# Nanobody side chains at the surface of a viral JAB domain-containing protein

A surface that mixes charged, aromatic and aliphatic side chains poses a problem of balance: a binder must cover the nonpolar groups without leaving buried charges unpaired. The site considered here, on a viral JAB domain-containing protein, spreads such a mixture across helices, loops and a strand. All structures and effects on binding come from computation, and nothing is measured experimentally.

Target sequence: MQDFRRDFEAHARQQFPSEACGVIVDGKYWRCRNIADDPTQDFVLDPRDYAVASFYGKIEAVVHSHPQGGIASAVDHCSCVETKTPWHIWSMPDDTWITIEP

Starting nanobody (VHH): QVQLVESGGGSVQAGGSLRLSCAASGSISSNFLMAWFRQAPGKGREGVAVINRIKSYGDAVKGRFTISQDNAKNTLYLQMNSLKPEDTAMYYCAAIETRISSSRVGFGVTPYYWGQGTQVTVSS

This is the structural model for those sequences.
């Protein structure tokens, strides 16, 4: 598996209409639970899943889906800056990927 | 404060078994993940096993090592079977504090607490 996007898209389809989320470690996608109060409108990446992913290597990026589409929100940009890592976002209705930088 | 003390290390021939123990003391709560790491001479520290909702293992030890936890004794275990010379390393118990922050990501992954380590040496 060379493309984390395929693995993420499978995860996101399974979680629809909730936002899926996870991280990239060593070029590979690592699934995390979305523990937001309303996971259809937001995501909060489960810190225990994050810790398990970081167990295997450096967190290279954060990934999440927009089941309703749209661009990266102001909250996405602020959170990306806080994590100091790139974020990859899949807009599901448009089938497009967006990358934002911290 | 979290204190971790490993025991059970030693020398064994290839194919043998060892069981490591880690006694945890101090303020351990449900916000902690317990894990085993190892470090061979001249190499970086690598993950061996971690307990979350399920048990996860590094590829090199999968099927041979088993992590377990006895909450009543506040003790973490690593059962190591079918040992190989490449398993030779200092083995460390770790506690990972995973408090949820107000942020979406990153602030919930906080300090690692490490034991002093226990040496495992596997001869051919």
């Amino acid at each position: 598996m060379q493309d984390f996007r395929r693995d993420f898209e499978a995860h996101a389809r399974q979680q629809f209409p909730s936002e899926a989320c996870g991280v990239i470690v060593d070029g590979k996608y690592w699934r995390c639970r979305n523990i937001a109060d309303d996971p259809t409108q937001d995501f909060v990446l489960d810190p225990r899943d994050y810790a398990v992913a970081s167990f295997y290597g450096k967190i290279e990026a954060v990934v999440h889906s927009h089941p309703q589409g749209g661009i990266a929100s102001a909250v996405d940009h602020c959170s990306c800056v806080e994590t100091k890592t790139p974020w990859h976002i899949w807009s599901m209705p448009d089938d497009t990927w967006i990358t934002i930088e911290p | 404060q979290v204190q971790l003390v490993e025991s059970g290390g030693g020398s064994v021939q290839a194919g043998g078994s060892l069981r490591l123990s880690c006694a945890a003391s101090g303020s351990i709560s449900s916000n902690f993940l317990m894990a085993w790491f190892r470090q061979a001479p001249g190499k970086g520290r690598e993950g061996v096993a971690v307990i979350n909702r399920i048990k996860s293992y590094g590829d090199a030890v999968k099927g041979r090592f088993t992590i377990s936890q006895d909450n009543a004794k506040n003790t973490l275990y690593l059962q190591m079977n079918s040992l190989k010379p490449e398993d030779t390393a200092m083995y460390y118990c770790a506690a990972i504090e995973t408090r949820i922050s107000s942020s979406r990501v990153g602030f919930g992954v906080t300090p690692y607490y490490w034991g002093q380590g226990t040496q495992v040496t596997v001869s051919s």

Numbering is sequential along each chain and follows no antibody scheme. Residues belong to the binder unless assigned to the target. Each variant is built on and compared with the reference, the best design up to that point.

## 1. Val105Ser

The interface after Val105Ser is predicted to be less stable. In the reference, this CDR3 valine sits against target Leu45, Tyr50, Val62, Thr83 and Trp87. The variant has no reliable pose, but a small hydroxyl side chain is presumably a poor filler for this largely nonpolar patch. Valine stays.

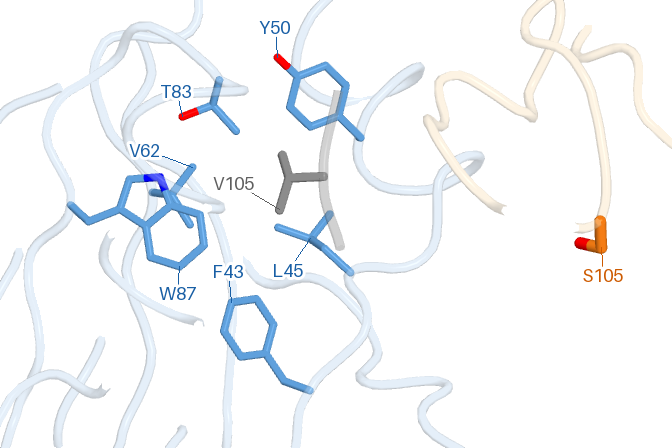
Val105Ser laid onto the reference pose near target Leu45, Tyr50 and Trp87, with the old side chain gray, the new one orange and target residues blue. Throughout, dashed lines are the polar contacts of just the one model drawn; only those that persist from model to model count as bonds in the text.

## 2. Leu33Tyr + Gly58Ile + Ile96Glu

Upon Leu33Tyr + Gly58Ile + Ile96Glu, the complex is expected to form less readily. Leu33 in CDR1 lies against target Arg48, while Gly58 and Ile96 only graze target Tyr56 and Ala51, respectively. The variant cannot be placed with confidence. Added bulk or a poorly solvated carboxylate could be responsible, and the edits are discarded together.

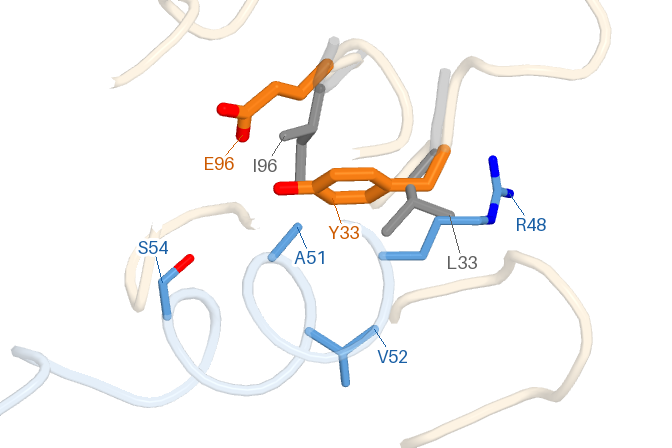
Leu33Tyr and Ile96Glu laid onto the reference pose near target Arg48, Ala51 and Val52.

## 3. Arg53Asp + Ile54Tyr + Ser101Leu

Arg53Asp + Ile54Tyr + Ser101Leu seems to help predicted binding. Arg53 in CDR2 pairs with target Asp46 and Asp49 but lies close to the like charge of target Arg33. Asp53 gives up those pairings and bridges to Arg33 instead. Tyr54 hydrogen-bonds to target Asp49 and covers target Val52, where isoleucine makes no lasting contact; Asn52 loses those same interactions.

Ser56 also gains a hydrogen bond to target Tyr56, and Ser30 loses its backbone bond to target Arg48. Position 101 has no persistent contact before or after. Charge matching and the new tyrosine are both plausible contributors, though neither is isolated here. This variant becomes the reference.

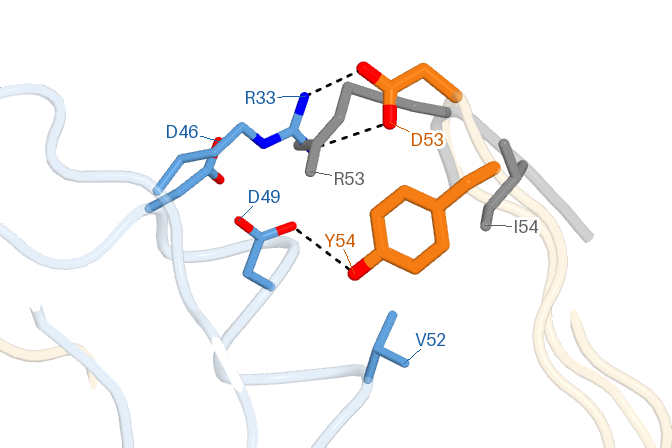
Arg53Asp and Ile54Tyr with target Arg33, Asp46, Asp49 and Val52.

## 4. Ile100Phe + Phe107Leu

The modelled interface after Ile100Phe + Phe107Leu is about as stable as before. In CDR3, Phe100 rests on target Pro47 just as isoleucine does. Leu107 gives up the phenylalanine's packing against target Glu82 and Thr83 and only brushes target Tyr50, while Ser56 loses a backbone bond to target Tyr56. These positions may tolerate hydrophobic exchanges, or the effects may cancel. Neither edit is kept.

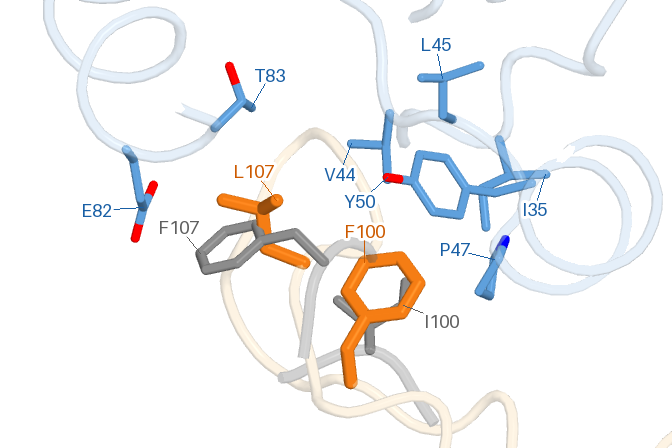
Ile100Phe and Phe107Leu with target Pro47, Tyr50, Glu82 and Thr83.

## 5. Ala35Trp + Asn52Gln + Arg104Glu

Upon Ala35Trp + Asn52Gln + Arg104Glu, the complex is predicted to form far less readily. In the reference, Ala35 meets target Phe55 and Asn52 hydrogen-bonds to target Arg48. Arg104 in CDR3 forms salt bridges with target Asp42 and Asp76, lies against target Phe43 and Val75, and hydrogen-bonds to the target backbone.

No dependable pose emerges. Glutamate would face like charges and tryptophan could crowd target Phe55, but the loss cannot be apportioned. The reference stands.

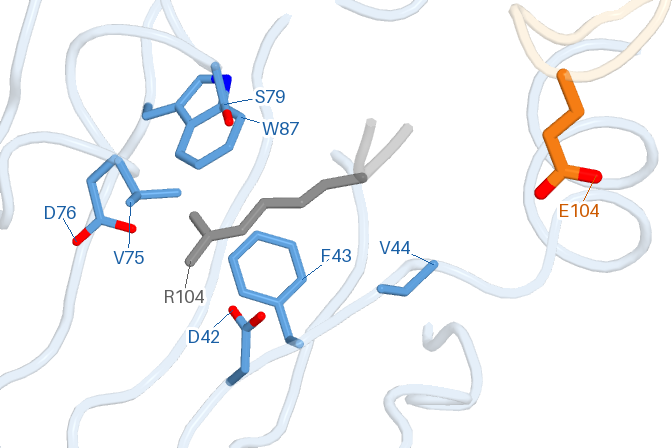
Arg104Glu laid onto the reference pose near target Asp42, Phe43, Val75 and Asp76.

## 6. Ala35Ser + Asp53Glu

Ala35Ser + Asp53Glu appears to hurt computed binding. Serine puts a hydroxyl where alanine touches the ring of target Phe55, and glutamate lengthens the acid that pairs with target Arg33. Either could disturb a close fit, but the pose is too uncertain to show how. Both edits are dropped.

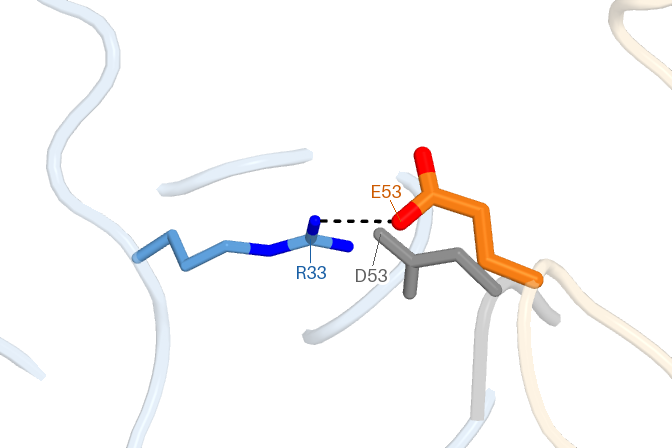
Asp53Glu with target Arg33.

## 7. Leu33Gln + Ile96Val + Arg104Tyr

The interface after Leu33Gln + Ile96Val + Arg104Tyr is predicted to be much less stable. Glutamine makes the contact with target Arg48 more polar, and valine shortens a residue that just reaches target Phe55. Tyrosine cannot reproduce the salt bridges to target Asp42 and Asp76, a likely cost, although the combined edits and unreliable pose leave the cause open. None is retained.

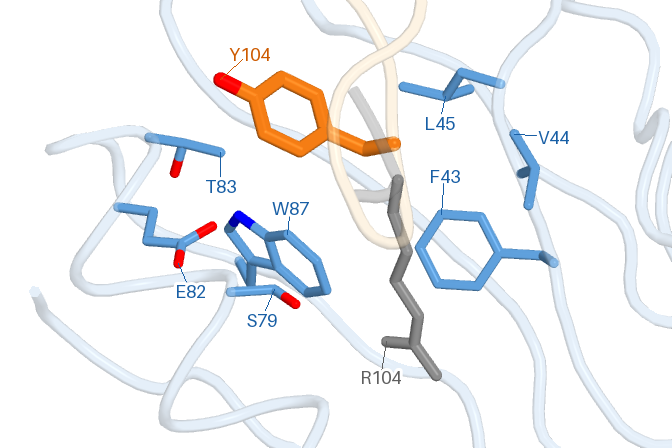
Arg104Tyr with target Phe43, Leu45, Ser79 and Trp87.

## 8. Asn52Ser

Upon Asn52Ser, the complex is expected to form more readily. Asparagine in CDR2 hydrogen-bonds to and lies against target Arg48, whereas serine only skims target Arg48 and Val52. Ser56 also loses a backbone bond to target Tyr56. These contacts do not explain the gain; a smaller residue may simply leave the neighbouring Asp53 and Tyr54 more room. Ser52 enters the reference.

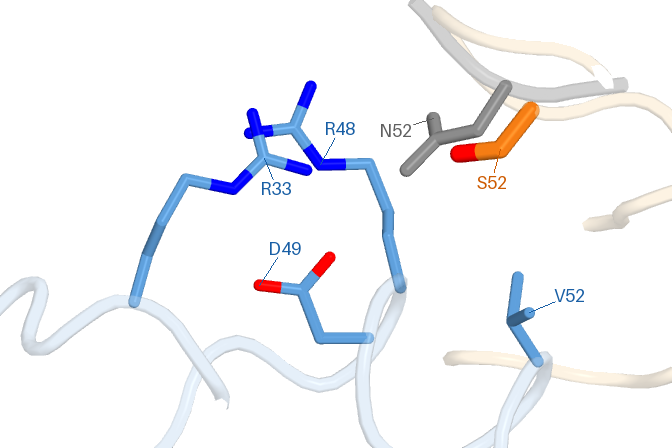
Asn52Ser with target Arg48, Asp49 and Val52.

## 9. Arg104Leu

Arg104Leu seems to weaken predicted binding. Leucine rests on target Ser79, giving up the salt bridges to target Asp42 and Asp76, the packing on target Phe43 and Val75, and a backbone bond to target Leu45. Phe107 gains contact with target Leu45, but Val105 withdraws from target Tyr50, Val62 and Thr83.

This single edit suggests that arginine both matches the acidic patch and positions its neighbour, consistent with the glutamate and tyrosine variants. Arg104 remains.

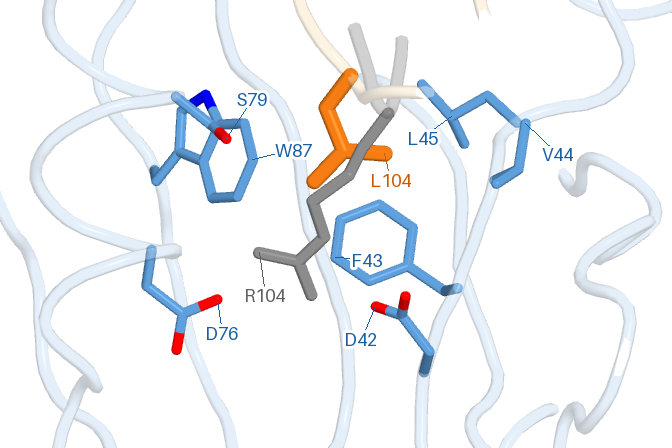
Arg104Leu with target Asp42, Phe43, Asp76 and Ser79.

## 10. Ser56Asp + Gly108Phe

The computed interface after Ser56Asp + Gly108Phe is less stable. Asp56 in CDR2 keeps the contact with target Tyr56 and adds a hydrogen bond to it. Phe108 in CDR3 trades glycine's backbone bond to target Tyr50 for packing against target Tyr50, Val62 and Thr83, while Val105 loses target Tyr50 and Val62. Desolvating the aspartate or competing for the valine's patch could offset the new contacts. The pair is not adopted.

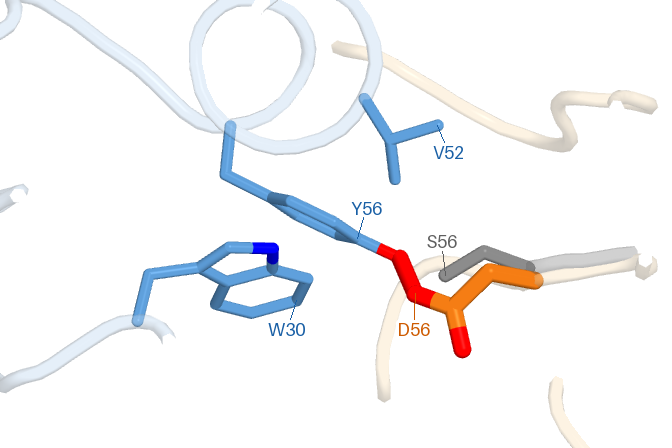
Ser56Asp with target Trp30, Val52 and Tyr56.

## 11. Ser56Thr + Tyr57Ile

Upon Ser56Thr + Tyr57Ile, the modelled complex forms much less readily. In the reference, Ser56 lies against target Tyr56, to which Tyr57 makes a backbone hydrogen bond. Adjacent β-branched residues might distort this stretch of CDR2, but no trustworthy pose is available to confirm it. The reference is unchanged.

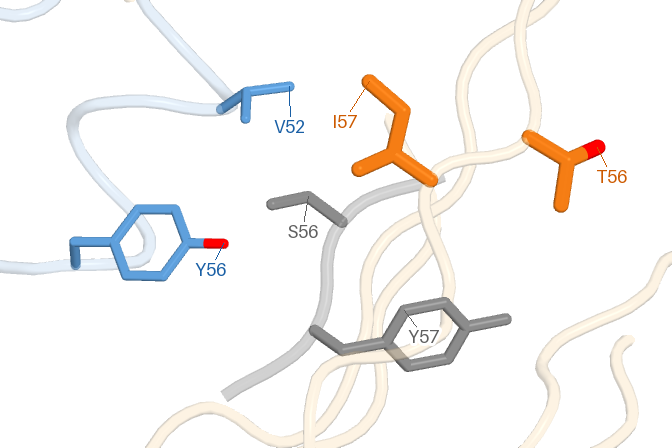
Ser56Thr and Tyr57Ile laid onto the reference pose near target Val52 and Tyr56.

## 12. Asp53Glu + Phe107Ile

Asp53Glu + Phe107Ile is predicted to hurt binding. Glu53 preserves the salt bridges that aspartate now makes with target Arg33 and Arg48. Ile107 just reaches target Glu82, replacing a phenylalanine with no stable contact in this comparison. Ser30 regains its backbone bond to target Arg48, but Leu33 leaves that residue and Tyr54 loses target Asp49 and Val52.

The longer acid may displace its neighbour, which would also fit variant 6, although glutamate is not tested alone. Neither edit is carried forward.

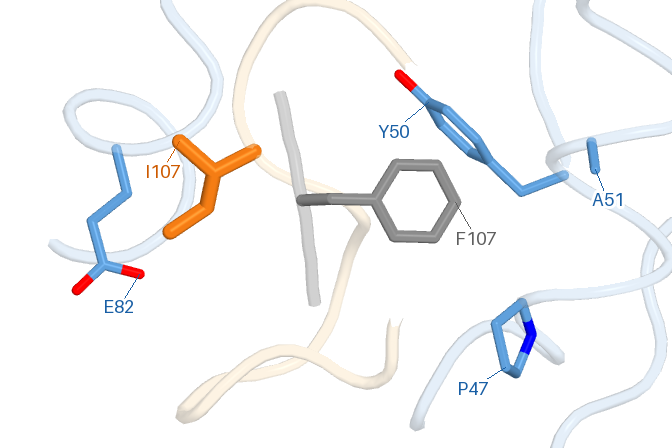
Phe107Ile with target Pro47, Tyr50 and Glu82.

## 13. Tyr54Met

The interface after Tyr54Met is expected to be far less stable. Tyrosine hydrogen-bonds to target Asp49 and covers target Val52, whereas methionine makes no sustained contact. New packing of Ile100 on target Ile35 and Arg104 on target Trp87 does not compensate. Since the original isoleucine also fails to engage, the site appears to reward a rigid ring bearing a hydrogen-bond donor over hydrophobicity alone. Tyr54 is kept.

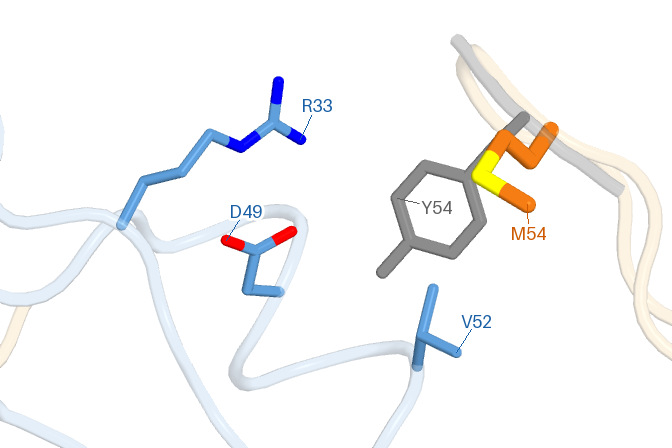
Tyr54Met with target Arg33, Asp49 and Val52.

## 14. Val50Ile + Tyr112Val

Upon Val50Ile + Tyr112Val, the complex is predicted to form about as readily. Ile50 in CDR2 covers target Val52 and Phe55 as valine does. Val112 in CDR3 loses the tyrosine's hydrogen bonds to target Ser54 and to the backbone of target Ser54 and Phe55. Those bonds may be worth little, or the larger isoleucine may compensate. The reference stays as it is.

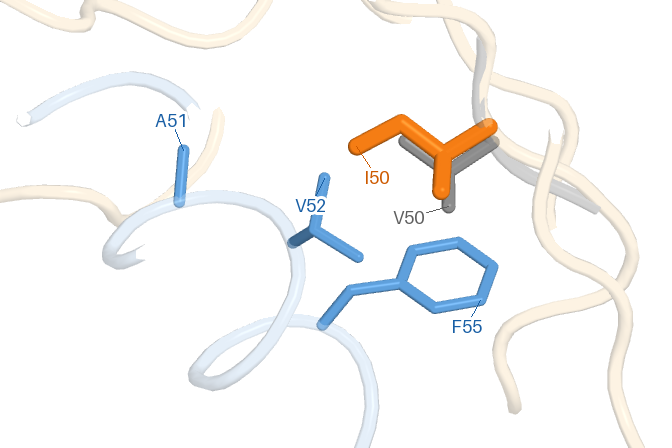
Val50Ile with target Ala51, Val52 and Phe55.

## 15. Ser56Pro + Tyr57Arg

Ser56Pro + Tyr57Arg seems to hurt modelled binding severely. Both positions leave target Tyr56: Pro56 lies against target Trp30 and Arg31, and Arg57 grazes target Tyr29 and Arg31. Tyr54 shifts to target Arg33, abandoning target Asp49 and Val52. CDR2 thus appears to sit differently, perhaps because proline restricts the backbone or because the Tyr57 ring is missing. Both edits are rejected.

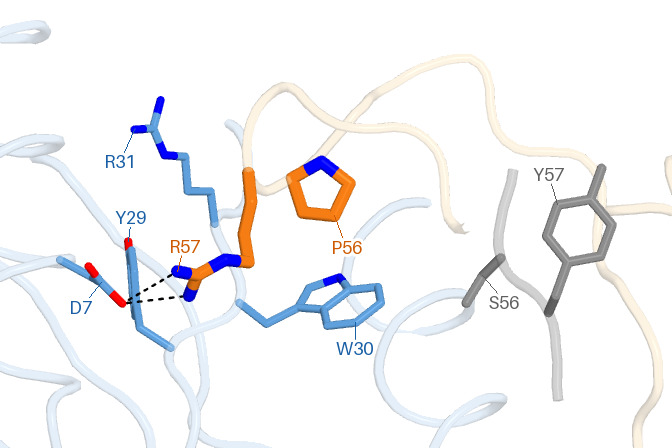
Ser56Pro and Tyr57Arg, with the old binder laid onto the new pose, near target Tyr29, Trp30 and Arg31.

## 16. Leu33Val + Gly108Phe

The interface after Leu33Val + Gly108Phe is predicted to be more stable. Val33 preserves the leucine's contacts with target Arg48 and Ala51 using a smaller side chain. Phe108 exchanges glycine's backbone bond to target Tyr50 for packing on target Thr83, and Val105 loses only target Val62.

Gly108Phe also occurs in the less favorable variant 10, so its effect may depend on its partner edit, or position 33 may supply the gain. Both edits are carried forward.

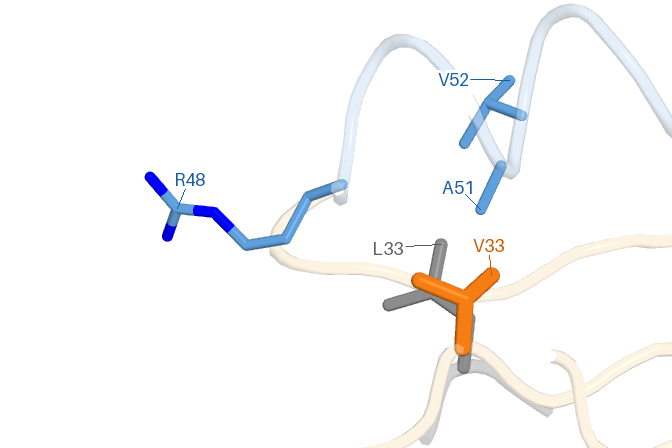
Leu33Val with target Arg48, Ala51 and Val52.

## The resulting design

Variant 16 is the best overall, carrying Leu33Val + Asn52Ser + Arg53Asp + Ile54Tyr + Ser101Leu + Gly108Phe. Its predicted binding is far better than that of the starting nanobody, though confidence in the modelled interface is moderate.

Final sequence: QVQLVESGGGSVQAGGSLRLSCAASGSISSNFVMAWFRQAPGKGREGVAVISDYKSYGDAVKGRFTISQDNAKNTLYLQMNSLKPEDTAMYYCAAIETRILSSRVGFFVTPYYWGQGTQVTVSS

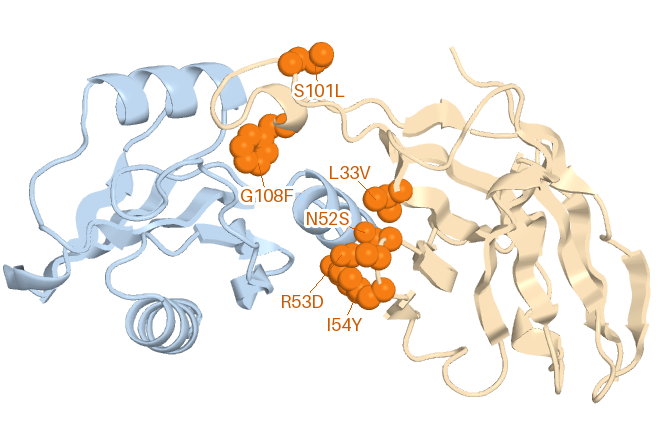
The final complex, with the target pale blue, the binder pale orange and side chains that differ from the start as orange spheres.

## What this target favors

Single edits give the clearest guidance. The predictions favor tyrosine at binder position 54 for target Asp49 and Val52, arginine at 104 for target Asp42 and Asp76, a nonpolar valine at 105 for target Leu45 and Trp87, and serine over asparagine at 52.

Combined edits tentatively favor aspartate at binder position 53, facing target Arg33 and Arg48, and a compact aliphatic residue at 33, with phenylalanine accommodated at 108. Ala35, Phe37 and Val50 cover target Phe55, while Thr98, Ile100 and Phe107 surround target Pro47.

The predictions argue against removing the positive charge at binder position 104, making 105 polar or replacing Tyr54 with an aliphatic side chain. With less certainty, they also disfavor enlarging Ala35 or making it polar, lengthening Asp53, and replacing Ser56 and Tyr57 together.